# Mutations in a minibinder against a clostridial transcriptional repressor

The target was a transcriptional repressor from Clostridia.

Target sequence: MEVRNTIQKQTILQAVEALANHPTAEQVYARVVHTLPNISRATVYRNLSSMADRGLLQRIEVPGSADHYDCTLASHHHIHCVRCGMLADVWADIPLDGIDQQAAQHTDFRVLGHKLVFSGICPACKAQEN

Starting binder sequence: SPDLLEAIARNHLLIRIVAGDEVFLLLNFNGRPELYKEPYDPDADDDDDEEVEQVPIPPGVTTLEALEAWLAR

Predicted structure:
């Protein structure tokens, strides 16, 4: 039913927007189930995966962690805290022109691209250091 | 199973397994693998929520390869 599918999709997108801190699929499900209590985890996860594959959401791959999702499609970068795992935006034009081609000069692989997530210590965790 | 969770992580969010006229969805929820099934329809809109059913992971199945073999029976 097209109208019902639109409501589920809108509810999922609204949850991603409302959670504001690049939610995981688990966090999106926990928010959506309050509005659509009969929705399955499989449905939420499938819709998130499909929206990311179609470019309606950005998938953020963090090494050693669950993927996060971002409804902001403008080009930007991310940083994760190695202490607490929080993910934040890096709104900077970082010049990355040619880095794939530079990597190709140092490997026998055909280079298809790169993924970039910075690692750091967030302000809250930094404040707890001496 | 840690092997199932690692396989899911390599596939981002979920693994889709086509077996006969069914599709199985393997996902990780709170560190626990969960398995769902739905009818296979290659023309279906993936927004469709109809007939998704959670099914148990077979006892003793700890790897993706074992799960795929079990589902192929």
């Amino acid at each position: 039913m097209e109208v019902r599918n639109t409501i589920q999709k809108q509810t999922i997108l609204q949850a991603v927007e409302a959670l504001a801190n690049h939610p995981t699929a688990e966090q999106v499900y926990a928010r959506v189930v309050h509005t659509l209590p009969n929705i399955s985890r499989a449905t939420v996860y499938r819709n998130l995966s499909s929206m990311a594959d179609r470019g309606l959401l950005q998938r953020i791959e963090v090494p050693g962690s669950a993927d996060h999702y971002d409804c902001t499609l403008a080009s930007h970068h991310h940083i994760h805290c190695v202490r607490c795992g929080m993910l934040a935006d890096v709104w900077a034009d970082i010049p990355l022109d040619g880095i794939d081609q530079q990597a190709a000069q140092h490997t026998d692989f055909r280079v298809l691209g790169h993924k970039l997530v910075f690692s750091g210590i967030c302000p809250a965790c930094k404040a707890q250091e001496n | 199973s840690p092997d199932l969770l690692e396989a899911i992580a390599r596939n981002h969010l979920l693994i889709r397994i086509v077996a006969g006229d069914e599709v199985f969805l393997l996902l990780n929820f709170n560190g626990r693998p969960e398995l769902y099934k739905e009818p296979y329809d290659p023309d279906a809109d993936d927004d469709d929520d109809e007939e998704v059913e959670q099914v148990p992971i077979p006892p003793g199945v700890t790897t993706l390869e074992a799960l795929e073999a079990w589902l192929a029976r």

Nothing here rests on a binding experiment, as every structure and outcome was computed.

## D46R

In the starting design, which served as the first reference, binder loop residue Asp46 hydrogen-bonded to target Ser50. The variant with arginine here scored below the reference and was dropped. It could not be placed reliably on the target. The mutation may have cost the hydrogen bond while bringing a positive charge near the target's Arg46 and Arg54.

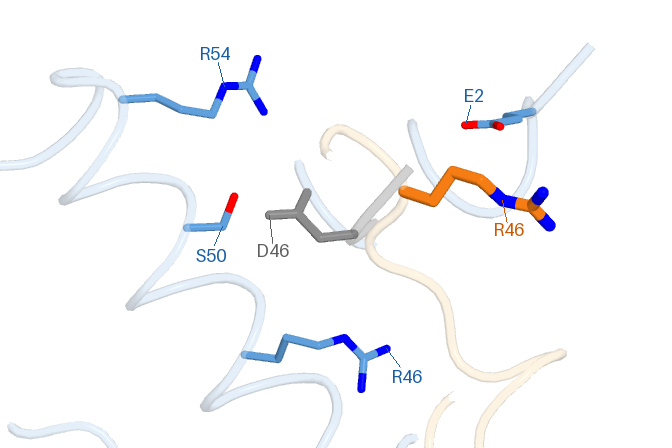
D46R, with the old side chain in gray, the new one in orange, and target Glu2, Arg46, Ser50 and Arg54 in blue. These views use one predicted model apiece and draw its polar contacts as dashes; only those that persist from model to model count as bonds in the text.

## Y36I

Tyr36, on the binder's third strand, rested against target Ala42. Isoleucine was predicted to be deleterious, so tyrosine stayed. No trustworthy complex emerged, but a shorter, β-branched side chain would plausibly cover this helical surface less well than a flat ring.

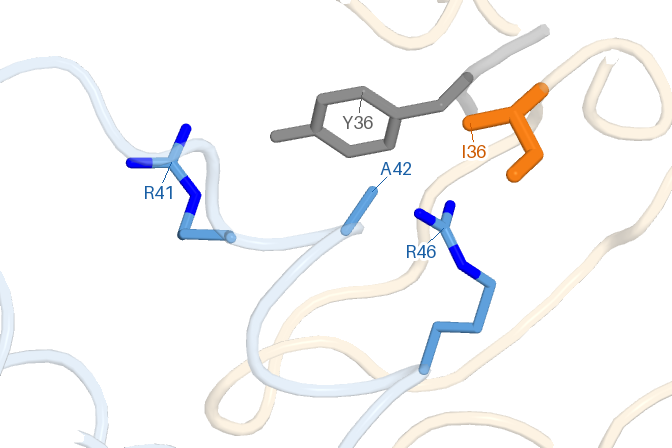
Y36I overlaid on the reference pose, near target Arg41, Ala42 and Arg46.

## R32W

On the same strand, binder Arg32 lay close to the like charge of target Arg41. Replacing it with tryptophan brought a large predicted loss, and the mutation was rejected. The binding mode became uncertain. The contacts did not explain this result, since relieving a repulsion would ordinarily help.

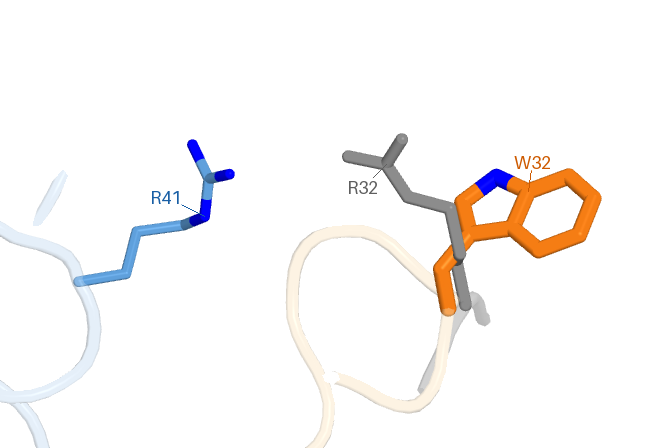
R32W superimposed on the reference pose, beside target Arg41.

## F29Y/E38D

Phe29, on the binder's second strand, lay against target Tyr29 and Arg41, while binder loop residue Glu38 formed a salt bridge with target Arg46. The double variant was expected to be a weaker binder, and the reference stood. Its position on the target was unresolved. The added hydroxyl may have fitted poorly, or the shorter acid may have fallen short of the arginine.

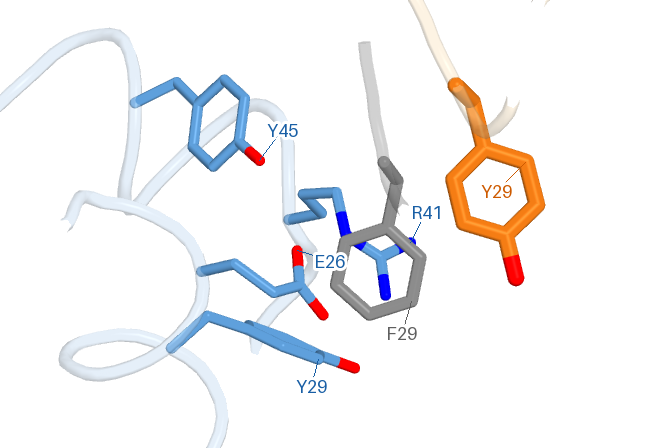
F29Y among target Glu26, Tyr29, Arg41 and Tyr45.

## Y36I/E38W

This variant altered both binder Tyr36, which touched target Ala42, and binder Glu38, the charge partner of target Arg46. It scored far below the reference and was discarded, with no dependable model of its contacts. Because Y36I alone had cost less, exchanging the salt bridge for a bulky neutral ring probably added to the damage.

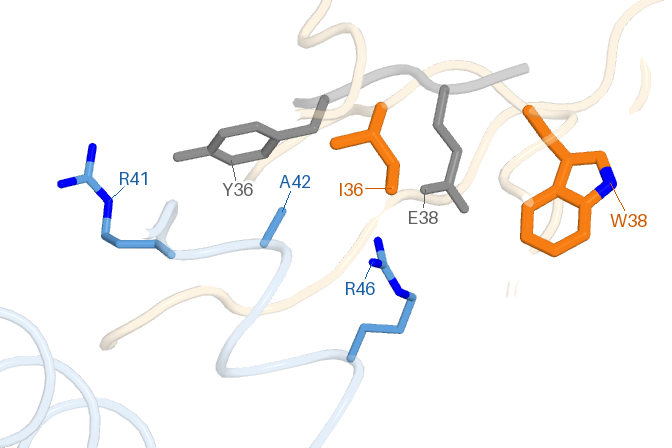
Y36I/E38W laid onto the reference pose, with target Arg41, Ala42 and Arg46.

## L13I

Leu13, in a binder loop, nestled against target Ala25, Tyr45 and Ser49. Its isomer isoleucine was predicted to be roughly neutral, and the reference kept leucine.

Ile13 still met target Ala25 and Tyr45 but traded Ser49 for Tyr69. Elsewhere, binder Asp48 gained a salt bridge to target Arg4, and binder Asp49 touched target Ile39 and hydrogen-bonded to the backbone of target Ser40. These extra contacts brought no net benefit, and the exact shape at position 13 seemed to matter little.

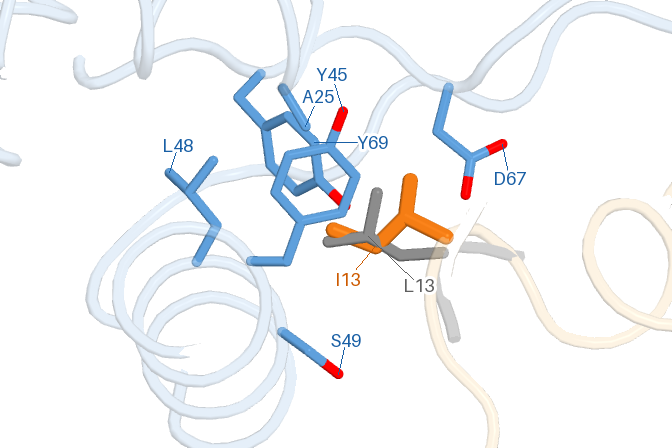
L13I with target Ala25, Tyr45, Ser49 and Tyr69 among its neighbours.

## Y36W

Binder Tyr36, whose partner was target Ala42, was next changed to tryptophan. The modelled interaction got stronger, and this variant became the reference.

Trp36 spread across target Ser40, Arg41 and Ala42, and binder Arg32 no longer sat close to target Arg41. Together with the isoleucine result, this suggested that the site suited a broad aromatic face, able to cover the start of the target helix.

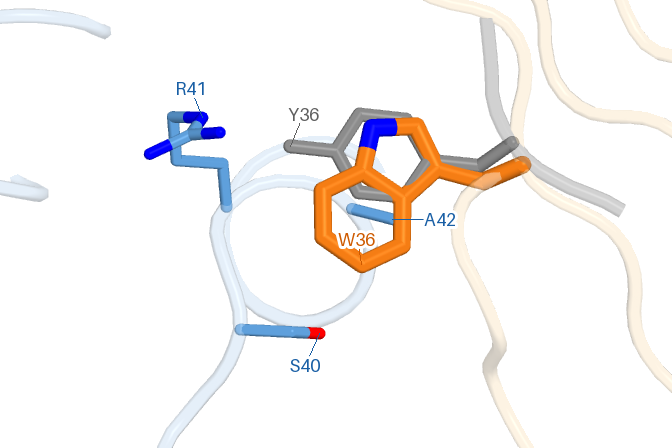
Y36W next to target Ser40, Arg41 and Ala42.

## N28K

Asn28, on the binder's second strand, only grazed target Glu26 and Tyr45. With lysine there, the variant was expected to be a much weaker binder and was set aside. No convincing bound arrangement was found. A nearby glutamate thus did not guarantee a favorable site for a positive charge, perhaps because the lysine would lose contact with water without forming a good ion pair.

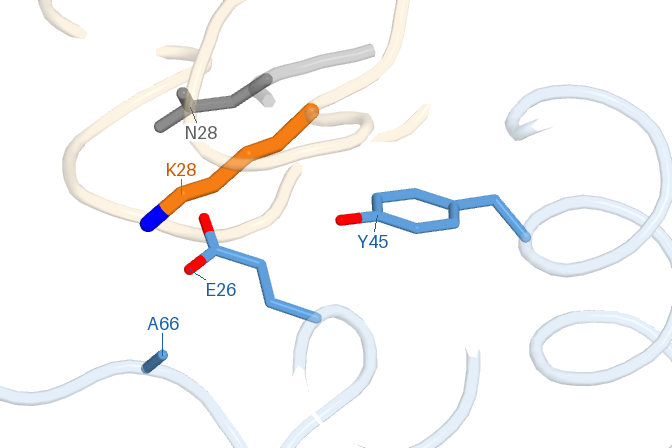
N28K overlaid on the reference pose, with target Glu26, Tyr45 and Ala66.

## L25P/D49F

Binder Leu25, on the second strand, lightly touched target Ala42 and Arg46. Binder loop residue Asp49 hydrogen-bonded to target Gln8 and Thr43 and leaned on the latter. The pair of mutations produced a large predicted loss, and neither was retained.

The complex was poorly defined. Proline lacks the amide hydrogen used in strand pairing, and a phenylalanine side chain cannot replace aspartate's hydrogen bonds, so either could have been responsible.

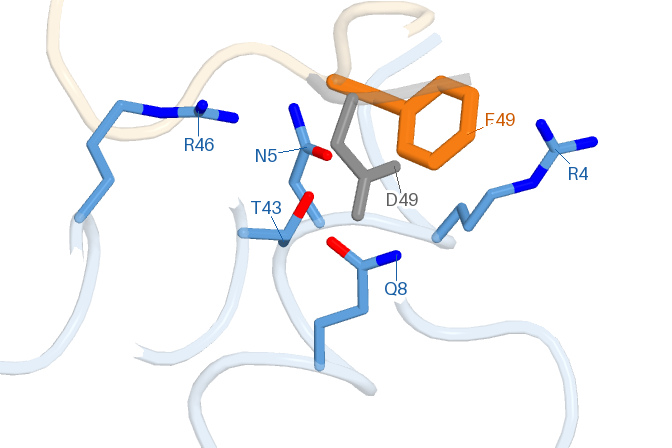
D49F near target Arg4, Asn5, Gln8, Thr43 and Arg46.

## E38Q/V52H

Binder Glu38 paired with target Arg46, whereas binder loop residue Val52 made only glancing contact with target Ser40, Ala42, Thr43 and Arg46. Together these mutations were predicted to be strongly deleterious, leaving the reference unchanged. New contacts could not be assigned. Neutralizing the acid was a plausible cause, although a poor fit of histidine could not be excluded.

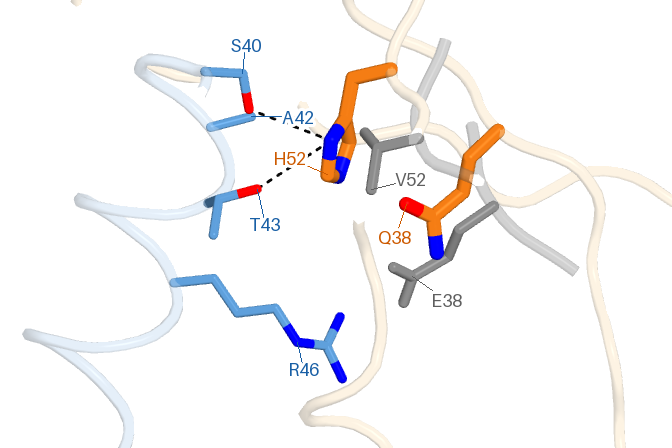
E38Q/V52H with target Ser40, Ala42, Thr43 and Arg46.

## L13G/V52D

In the reference, binder Leu13 contacted target Ala25, Tyr45, Leu48 and Ser49, while binder Val52 sat loosely beside target Ser40, Ala42, Thr43 and Arg46. Substituting glycine and aspartate gave a large predicted gain. Both joined Y36W in the new reference.

Gly13 merely brushed target Tyr45, but Asp52 pressed against target Ala42 and formed a salt bridge with target Arg46. The binder also shifted: its Leu25 settled on target Ala42, its Phe29 reached target Tyr45, and its Asn28 made a backbone hydrogen bond to that tyrosine. Binder Asp48 lost a backbone hydrogen bond to target Arg46. The new charge pair may have helped, and glycine may have made room for the shift, but neither mutation was tested alone.

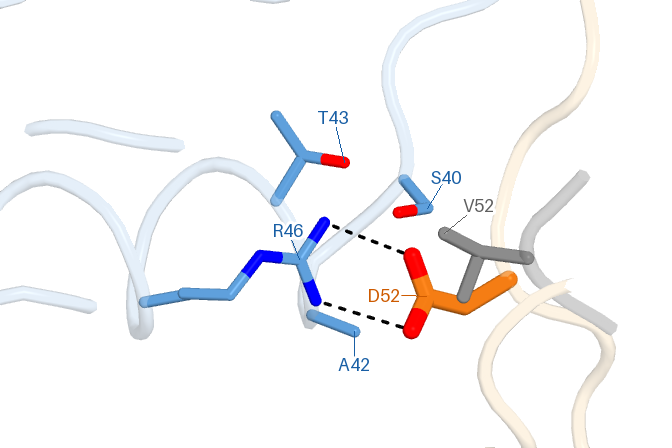
V52D beside target Ser40, Ala42, Thr43 and Arg46.

## E51F

Binder loop residue Glu51 formed a salt bridge with target Arg4 and hydrogen bonds with target Gln8, Ser40 and Thr43, including one to the serine's backbone. With phenylalanine the modelled interaction got weaker, so glutamate was kept.

Phe51 found no lasting partner, and the binder moved. Its Asp49 gained a hydrogen bond and packing with target Thr43, but its Leu14 left target Arg46, and its Leu25 and Leu27 left target Ala42. The polar network had apparently helped hold the hydrophobic contacts in register.

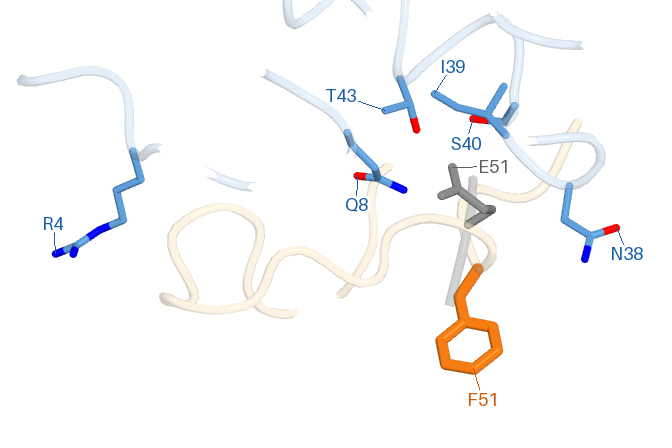
E51F near target Arg4, Gln8, Ser40 and Thr43.

## N28M

Binder Asn28 now engaged target Tyr45 through a backbone hydrogen bond. The methionine variant scored above the reference and replaced it.

That bond persisted, and binder Pro42 gained a backbone hydrogen bond to target Asn5. Meanwhile, binder Leu14 and Phe29 lost their packing with target Arg46 and Tyr45, respectively. No direct side-chain contact accounted for the gain, so the flexible, uncharged methionine may have acted through the binder's own structure.

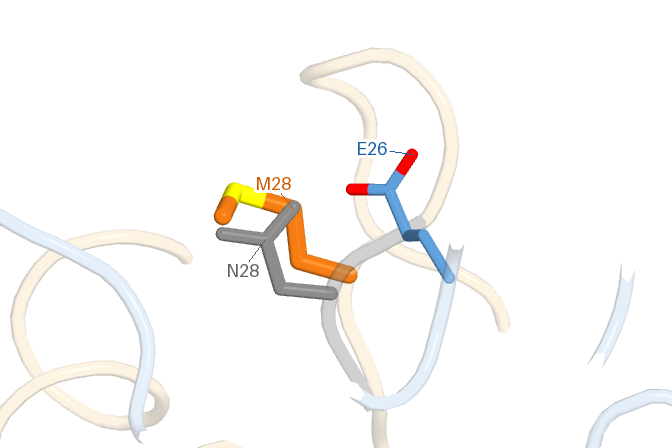
N28M with target Glu26.

## F29R

The ring of binder Phe29 lay against target Glu26, Tyr29 and Arg41. A large predicted loss followed its replacement by arginine, and phenylalanine remained. The variant had no reliable placement. Although arginine could in principle pair with the target's Glu26, it probably sacrificed aromatic packing and was repelled by the target's Arg41.

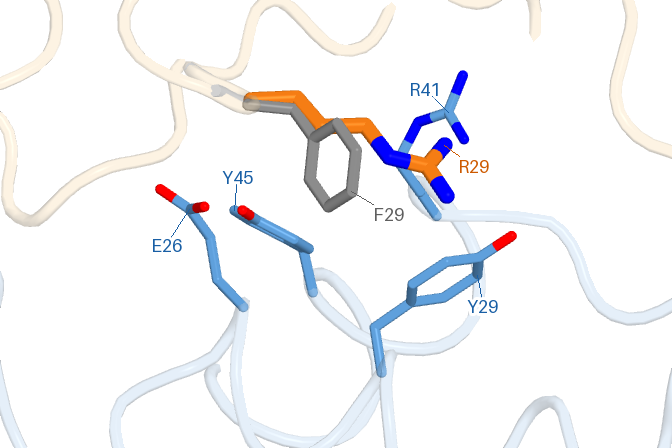
F29R superimposed on the reference pose, among target Glu26, Tyr29, Arg41 and Tyr45.

## M28F

Binder Met28, with its backbone hydrogen bond to target Tyr45, was changed to phenylalanine. The mutation was predicted to be deleterious and was not adopted.

The backbone bond survived and binder Asp49 came against target Arg4, but binder Pro42 lost its bond to target Asn5. Hydrophobicity alone seemed insufficient here, and a rigid ring may have been harder to accommodate than methionine.

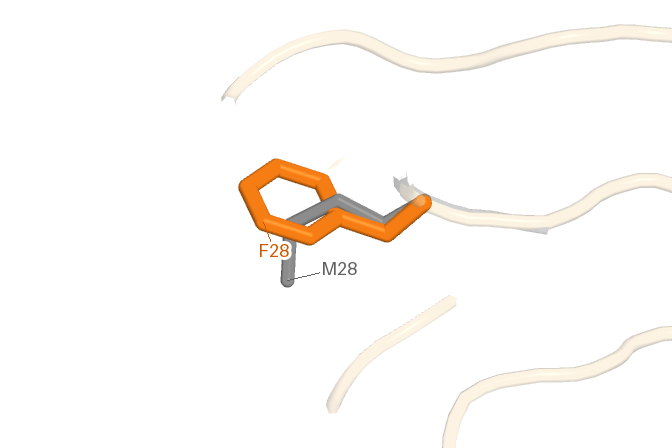
M28F, with no target residue close enough to be drawn.

## W36V/D49L

Binder Trp36 covered target Ser40, Arg41 and Ala42, while binder Asp49 scarcely reached target Arg4. This variant scored far below the reference and was rejected. Its bound geometry was unclear. Losing the broad ring was a likely contributor, in keeping with Y36I, but its effect could not be separated from that of D49L.

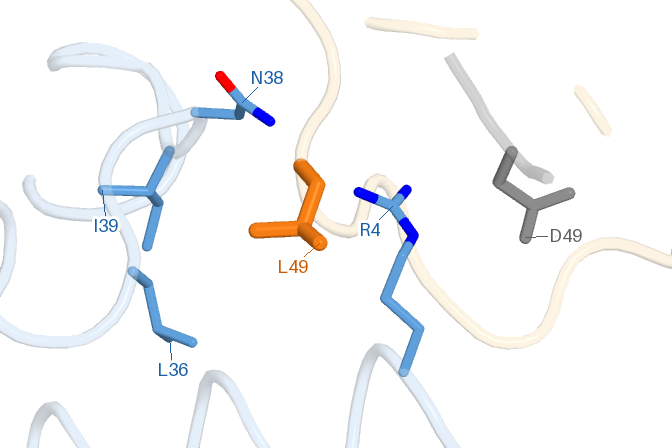
D49L laid onto the reference pose, near target Arg4, Leu36, Asn38 and Ile39.

## L13G/N28M/Y36W/V52D

The best design of the series carried these four mutations. It was expected to be a much stronger binder than the starting design, and its interface was predicted with confidence.

Final binder sequence: SPDLLEAIARNHGLIRIVAGDEVFLLLMFNGRPELWKEPYDPDADDDDDEEDEQVPIPPGVTTLEALEAWLAR

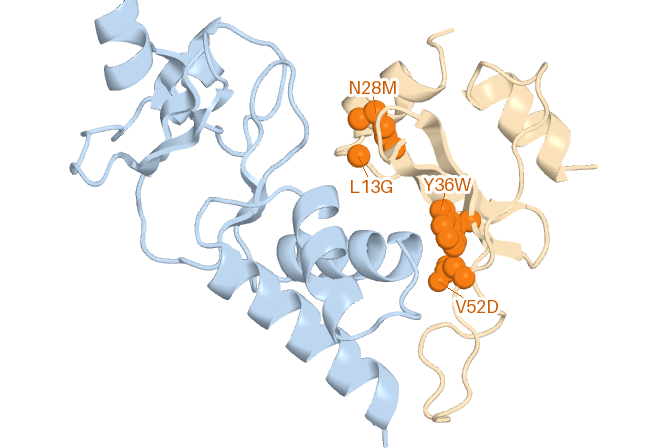
The final complex, with the target in pale blue, the binder in pale orange, and side chains that differ from the start as orange spheres.

## What the predictions favored

The predictions favored nonpolar cover over the target helix bearing Arg41, Ala42 and Tyr45. On the binder, this meant tryptophan at 36 and phenylalanine at 29, accompanied by leucines at 14, 25 and 27. Methionine was preferred at binder position 28, which bonded through its backbone, and position 13 needed no side chain, at least alongside Asp52.

Around this patch, the favored design met the target's arginines with acids. Binder Glu38 and Asp52 paired with target Arg46, and binder Glu51 linked target Arg4 to Gln8, Ser40 and Thr43. Binder Glu34 and His12 engaged target Arg41 and Asp67, respectively, but were never varied.

The predictions argued against isoleucine at binder position 36, positive charges at 28, 29 or 46, and the bulky rings tried at 28, 32 and 51. On the less direct evidence of paired mutations, they also disfavored proline in the second strand, any tested replacement of Glu38, and hydrophobic residues in place of Asp49.